Student: This site mixes oily, polar and charged side chains across helices and loops. How can a nanobody bury the oily ones without stranding the charges? The target is a helix-turn-helix protein from Bacillota.

Target: MYTKRELTPFGVAVKKALIDRRMTQQELARRIGTSRQYLDLILFGQRAGTQYVTRIIKALDLRIEDNEKTA

Starting nanobody: QVQLVESGGGSVQAGGSLRLSCAASGRTSSLIQMAWFRQAPGKERENVAVILRIYGTTYYAESVKGRFTISRDNAKNTVYLQMNSLKPEDTAVYYCAAEDKNGVSSDPDDEFAYWGQGTQVTVSS

Modelled complex:
């Protein structure tokens, strides 16, 4: 079995948002206060990166799933 | 503003299964991630699993990958931890935690704004 790392669904969403905003992963990392390398680990699911999740969502204005709108 | 209540803990023999529940109440619409942590006697509290409320993204500690599954039921505002193939080293108090979109924590030991009181899981050989 050959194991290859894949972007998580969150990672895919982040990469798409970076393309849409013409922003680099390096720039996102700078905005949220981490390195590009550590951010890469988060996006591929190799680190949870819980302290950065909120910052990433805010920086890219990512949307919460529609089912999460109702309380 | 958010209250978390764990349940489903107990004693089980090695190889068994348990399902933990974490019911969230209060202003839950702002929560962006929920997690399970555990703390065994004499050890530091460790992250076990994380679920983001967006995109269904999950993360697992290496020691539990393939055995534990985190999931959520948005209609019930409840997160679950399905624990299969339990080992004595999984014995710990399990805590549910949550972070909202406006919260920021720089403390490595308290990355989440809201915590439950914990539920004991004991796995005997």
């Amino acid at each position: 079995m050959y194991t290859k790392r894949e972007l998580t669904p969150f990672g895919v969403a982040v990469k798409k948002a970076l393309i849409d905003r013409r922003m680099t992963q390096q720039e996102l990392a700078r905005r949220i206060g981490t390195s590009r390398q550590y951010l890469d680990l988060i996006l591929f699911g190799q680190r949870a990166g819980t302290q950065y999740v909120t910052r990433i969502i805010k920086a890219l204005d990512l949307r919460i799933e529609d089912n999460e709108k109702t309380a | 503003q958010v209250q978390l209540v764990e349940s489903g803990g107990g004693s089980v023999q090695a190889g068994g299964s348990l399902r933990l529940s974490c019911a969230a109440s209060g202003r839950t619409s702002s929560l962006i991630q929920m997690a399970w942590f555990r703390q065994a006697p004499g050890k530091e509290r460790e992250n076990v699993a994380v679920i983001l409320r967006i995109y269904g993204t999950t993360y697992y500690a290496e020691s539990v990958k393939g055995r534990f599954t985190i999931s959520r039921d948005n209609a019930k505002n409840t997160v679950y931890l399905q624990m299969n193939s339990l080992k004595p080293e999984d014995t710990a108090v399990y805590y549910c935690a949550a972070e909202d979109k406006n919260g920021v924590s720089s403390d490595p030991d308290d990355e989440f704004a809201y915590w439950g009181q914990g539920t004991q899981v004991t796995v005997s050989s």

Tutor: Every structure and outcome here is computed by a model, not measured. Numbering runs sequentially along each chain, without an antibody scheme, and replacements are always in the binder.

Student: What about L to F at position 52 and R to K at position 53, in CDR2?

Tutor: The start has no reliable pose, so neither has known contacts. The predicted effect is negative. The variant also lacks a pose to explain why.

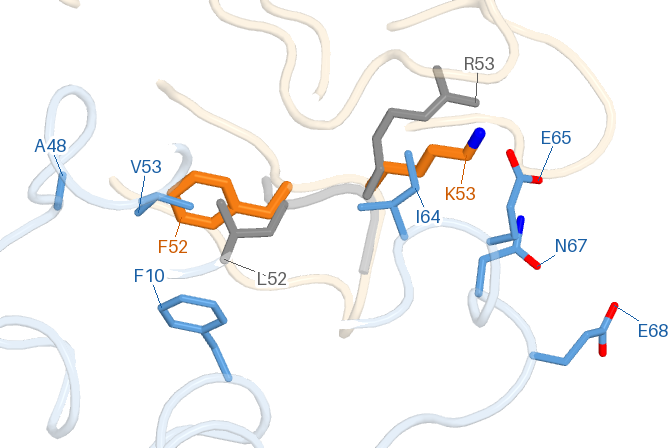
L to F at position 52 and R to K at position 53 near target F10, V53 and I64, with old side chains gray, new ones orange and target residues blue. Only one of the repeated predictions is pictured each time, with dashes for its possible hydrogen bonds; the discussion ignores those that don't recur across predictions.

Student: And S to G at position 30 in CDR1, with D to S at position 107 in CDR3?

Tutor: Their original contacts are likewise unknown. The pair is predicted to strengthen binding and becomes the working design. A credible pose emerges, though neither new residue steadily touches the target, so any help is presumably indirect.

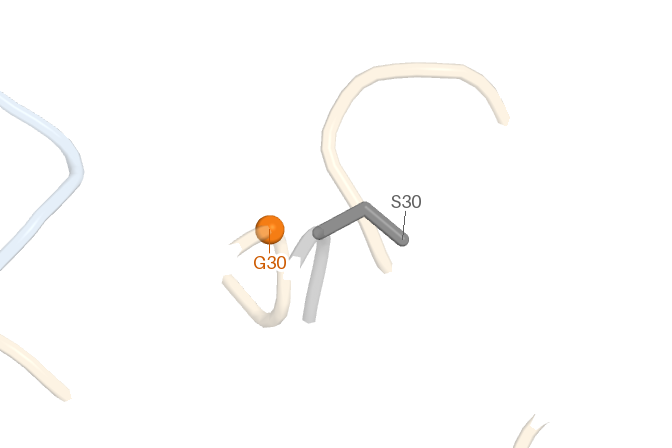
S to G at position 30, with no target residue close enough to draw.

Student: Y to K at position 59 in CDR2, with V to H at position 104 in CDR3?

Tutor: Y59 rests against target R47 and A48, while V104 grazes target K58. This variant is a far poorer predicted binder, with no dependable pose. Lysine beside the target's arginine may be repelled, but either replacement could be responsible.

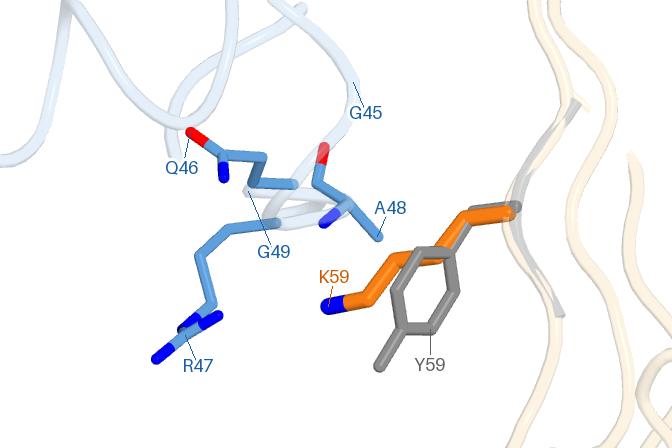
Y to K at position 59, laid onto the earlier pose, near target R47 and A48.

Student: Y to S at position 59, with D to T at position 110 in CDR3?

Tutor: Y59 covers target R47 and A48, and D110 brushes target Q51. The pair underperforms in silico, leaving the pose uncertain. Serine retains a hydroxyl but may lack the ring's packing surface.

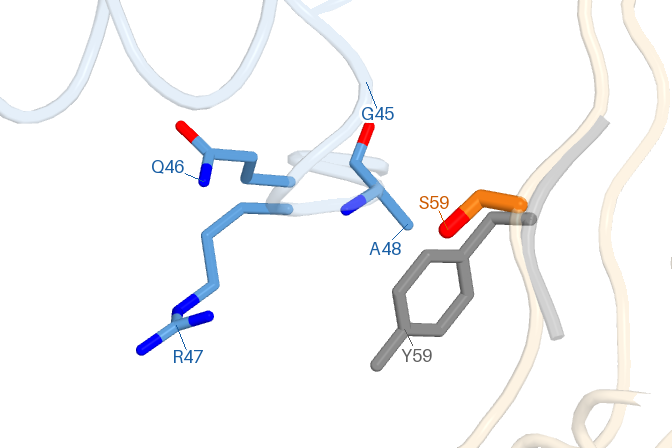
Y to S at position 59 near target R47 and A48.

Student: Y to N at position 59, with F to M at position 112 in CDR3?

Tutor: Y59 has those same partners, and F112 leans on target T50. The predicted effect is negative, and the pose is unresolved. Two rigid rings go at once, so either may be missed.

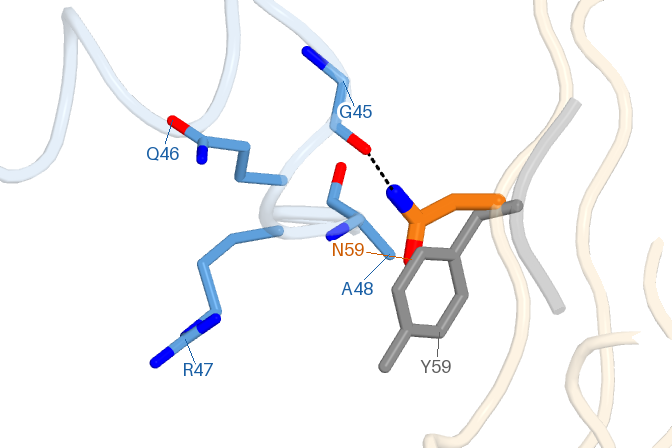
Y to N at position 59 near target R47 and A48.

Student: Q to M at position 33 in CDR1, with Y to G at position 55 in CDR2?

Tutor: Q33 hydrogen-bonds to the target's T50 backbone and packs against its T50 and V53. Y55 covers target P9, F10 and A13 and hydrogen-bonds to the R63 backbone. This variant is predicted to weaken binding greatly, with no reliable pose. Losing two polar links together may explain it.

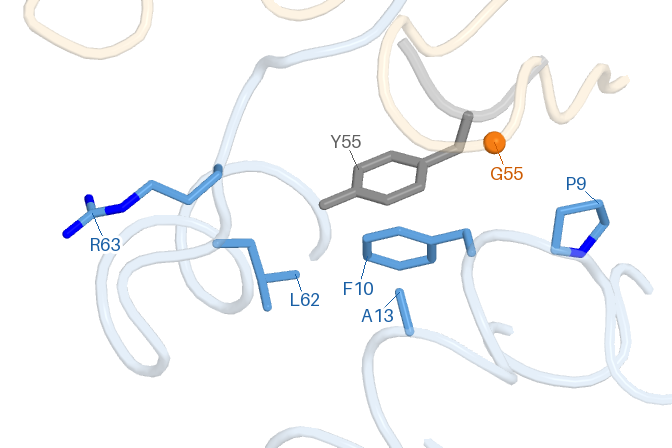
Y to G at position 55 near target P9, F10, A13 and R63.

Student: L to P at position 52 alone?

Tutor: L52 nestles against target F10 and V53. The variant underperforms badly in silico, and its placement is unclear. Proline probably shortens that hydrophobic reach and may distort the CDR2 backbone.

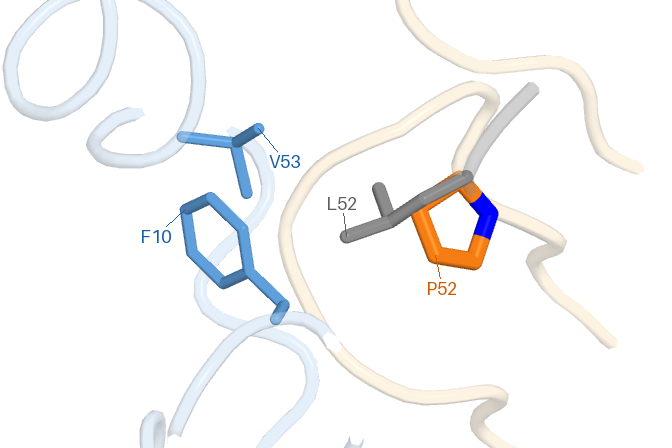
L to P at position 52, laid onto the earlier pose, near target F10 and V53.

Student: Y to F at position 55 alone?

Tutor: Y55 supplies both ring packing and the bond to the target's R63 backbone. The variant is a poorer predicted binder, without a trustworthy pose. Only the hydroxyl is removed, suggesting it helps the ring sit here in this working design.

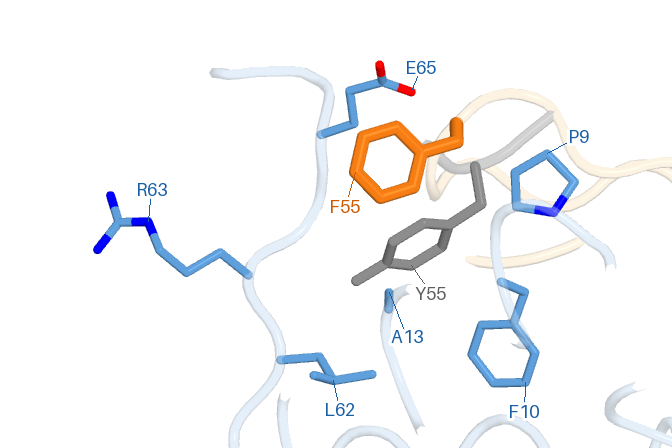
Y to F at position 55 near target P9, F10 and R63.

Student: I to V at position 32, Y to G at position 55 and S to P at position 105?

Tutor: I32, in CDR1, meets target T54 and I57. Y55 lies over target P9, F10 and A13, and S105, in CDR3, skims target R55. The predicted effect is negative, with no settled pose. Lost packing or a stiffened CDR3 could contribute.

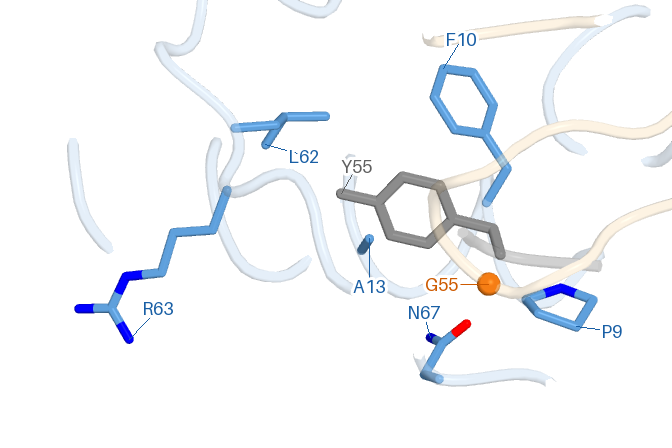
Y to G at position 55 near target P9, F10 and A13.

Student: I to A at position 32, Y to T at position 59 and N to R at position 102?

Tutor: I32 contacts target T54 and I57, Y59 contacts target R47 and A48, and N102, in CDR3, just reaches target K58. Binding is predicted to weaken sharply, and no firm pose remains. Two packing residues shrink while a positive charge arrives near a lysine, all plausible costs.

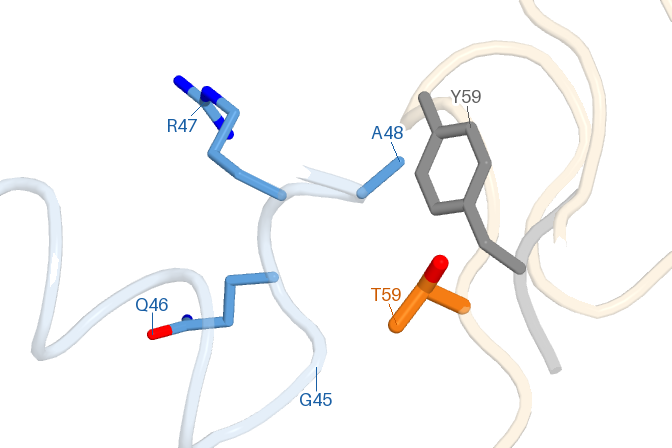
Y to T at position 59 near target R47 and A48.

Student: S to N at position 29, L to W at position 52 and Y to T at position 55?

Tutor: S29, in CDR1, grazes target I64 and E65, while L52 and Y55 both touch target F10. This is a much poorer predicted binder, lacking a clear pose. Tryptophan may crowd the leucine's space, though nothing isolates its effect.

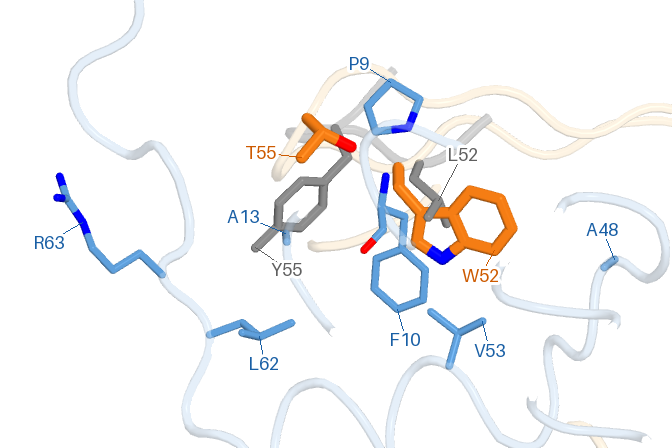
L to W at position 52 and Y to T at position 55 near target P9, F10 and V53.

Student: S to K at position 29, with Y to F at position 55?

Tutor: S29 lightly touches target I64 and E65, and Y55 bonds to the target's R63 backbone. The pair underperforms in silico, with a doubtful pose. Lysine near an acidic stretch apparently cannot offset the missing hydroxyl.

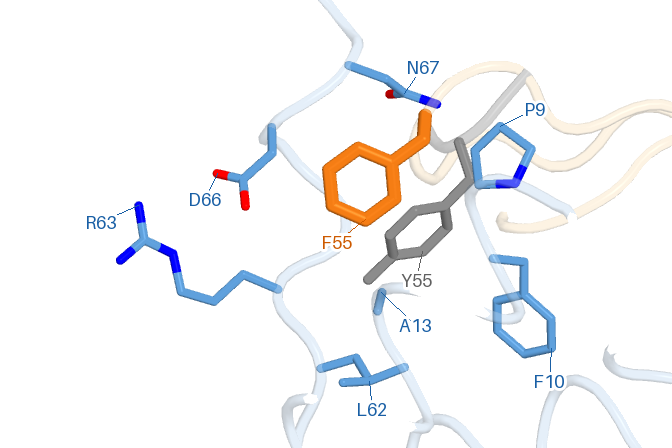
Y to F at position 55 near target F10 and R63.

Student: D to G at position 109, in CDR3?

Tutor: D109 has no consistent target contact. The predicted effect is strongly positive, making this the working design. Glycine has none either, but binder E99 gains a hydrogen bond to target T54, and binder S105 a backbone hydrogen bond to target R55. Binder I32 trades target T54 for I64. Removing a charge or freeing the backbone may let CDR3 settle differently.

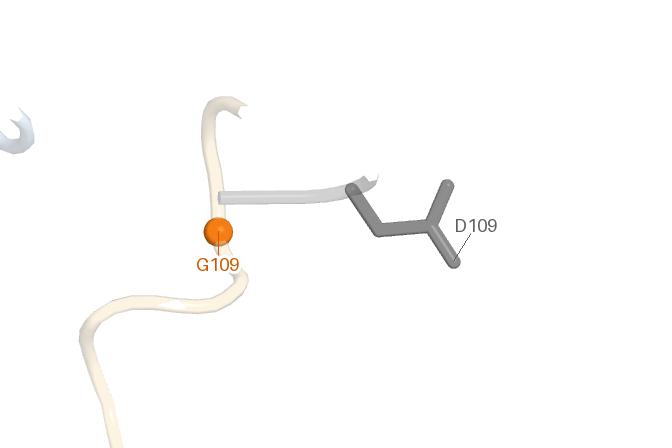
D to G at position 109, with the old binder laid onto the new pose and no target residue close enough to draw.

Student: I to V at position 32, Y to G at position 55 and G to D at position 56?

Tutor: I32 now packs against target I57 and I64. Y55 retains its ring contacts and its bond to the target's R63 backbone, while G56, in CDR2, has no stable partner. The trio outperforms in silico and is carried forward.

V32 adds target V53, G55 only brushes target P9, and D56 makes no lasting contact. Binder I54 leaves target E65 and D66 for F10 and I57, binder R53 reaches target I64, and binder Y59 loses a hydrogen bond to the target's I42 backbone. Removing the ring may let I54 reach an oilier patch. The first two replacements appeared together in a losing variant, so context seems to matter, and none earns individual credit.

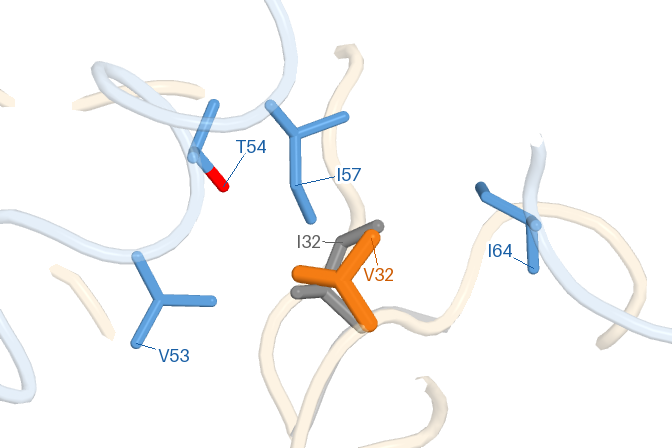
I to V at position 32 near target V53, I57 and I64.

Student: A to G at position 113, in CDR3?

Tutor: A113 has no regular contact with the target. The predicted effect is about neutral, so the working design stays. G113 makes none either, suggesting the methyl group matters little.

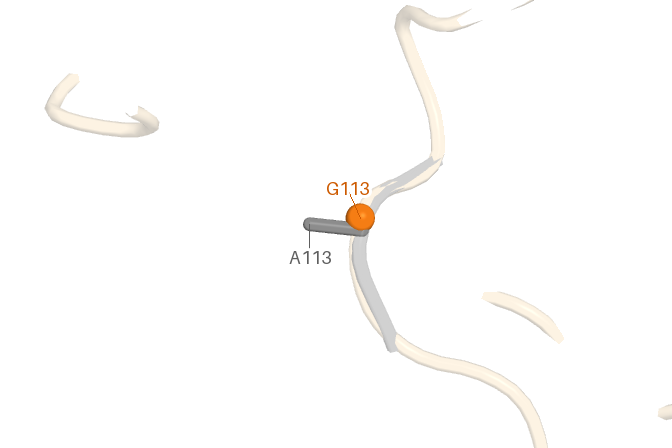
A to G at position 113, with no target residue close enough to draw.

Student: S to R at position 29, E to R at position 99 and E to D at position 111?

Tutor: S29 brushes target I64 and E68. In CDR3, E99 hydrogen-bonds to target T54, and E111 packs against target T50 and Q51, hydrogen-bonding to T50 and the Q51 backbone. The variant underperforms heavily in silico.

R29 forms a salt bridge with target D66, but R99 merely skims target T50, Q51 and T54, and the shorter D111 loses steady contact. Binder Y59 and S105 gain contacts, while V32 and K101 lose some. The lost glutamate bonds probably outweigh the gains.

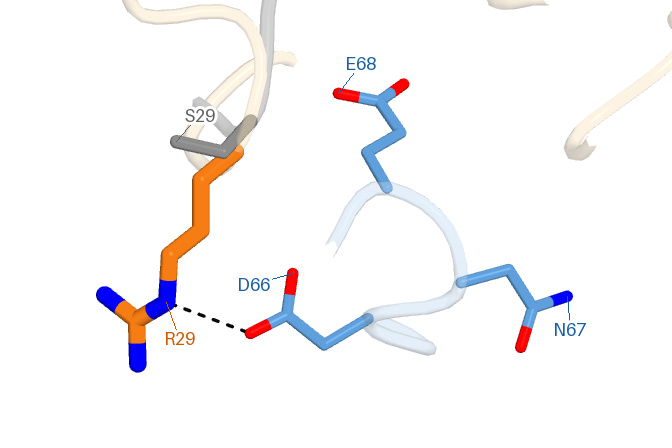
S to R at position 29 near target D66, N67 and E68.

Student: Which design comes out best?

Tutor: The one carrying G30, V32, G55, D56, S107 and G109. It is a far better predicted binder than the start, with a confidently modelled interface.

Final design: QVQLVESGGGSVQAGGSLRLSCAASGRTSGLVQMAWFRQAPGKERENVAVILRIGDTTYYAESVKGRFTISRDNAKNTVYLQMNSLKPEDTAVYYCAAEDKNGVSSSPGDEFAYWGQGTQVTVSS

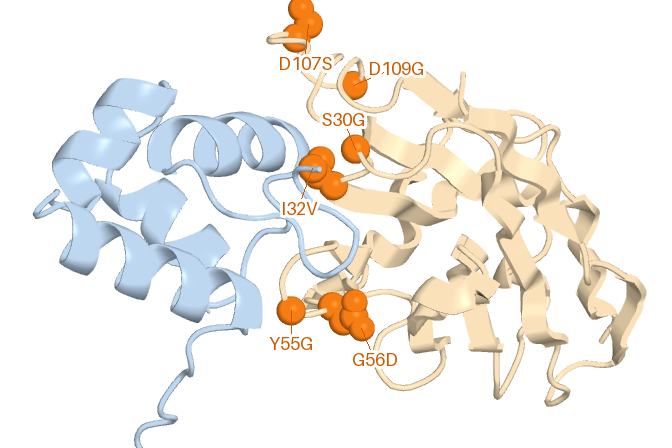
The final complex, with the target pale blue, the binder pale orange and side chains that differ from the start as orange spheres.

Student: What does this target want from a binder?

Tutor: The predictions favor medium-sized aliphatic side chains at binder positions 32, 52 and 54, together covering target F10, V53, I57, L62 and I64. Around them, binder Y59 lays a ring on target R47 and A48, and binder V50 and F112 meet target T50. Binder T57 bonds to the target's F10 backbone, and binder K101 uses its backbone to bond to target K58.

They also favor long polar side chains, binder Q33, E99 and E111, hydrogen-bonding to target T50, Q51 and T54. Off the interface, glycine beats aspartate at binder position 109, while the need for a ring at 55 depends on context. They disfavor proline at 52 and, on evidence from combined replacements only, losing the ring at 59 or giving up the two glutamates for a peripheral salt bridge.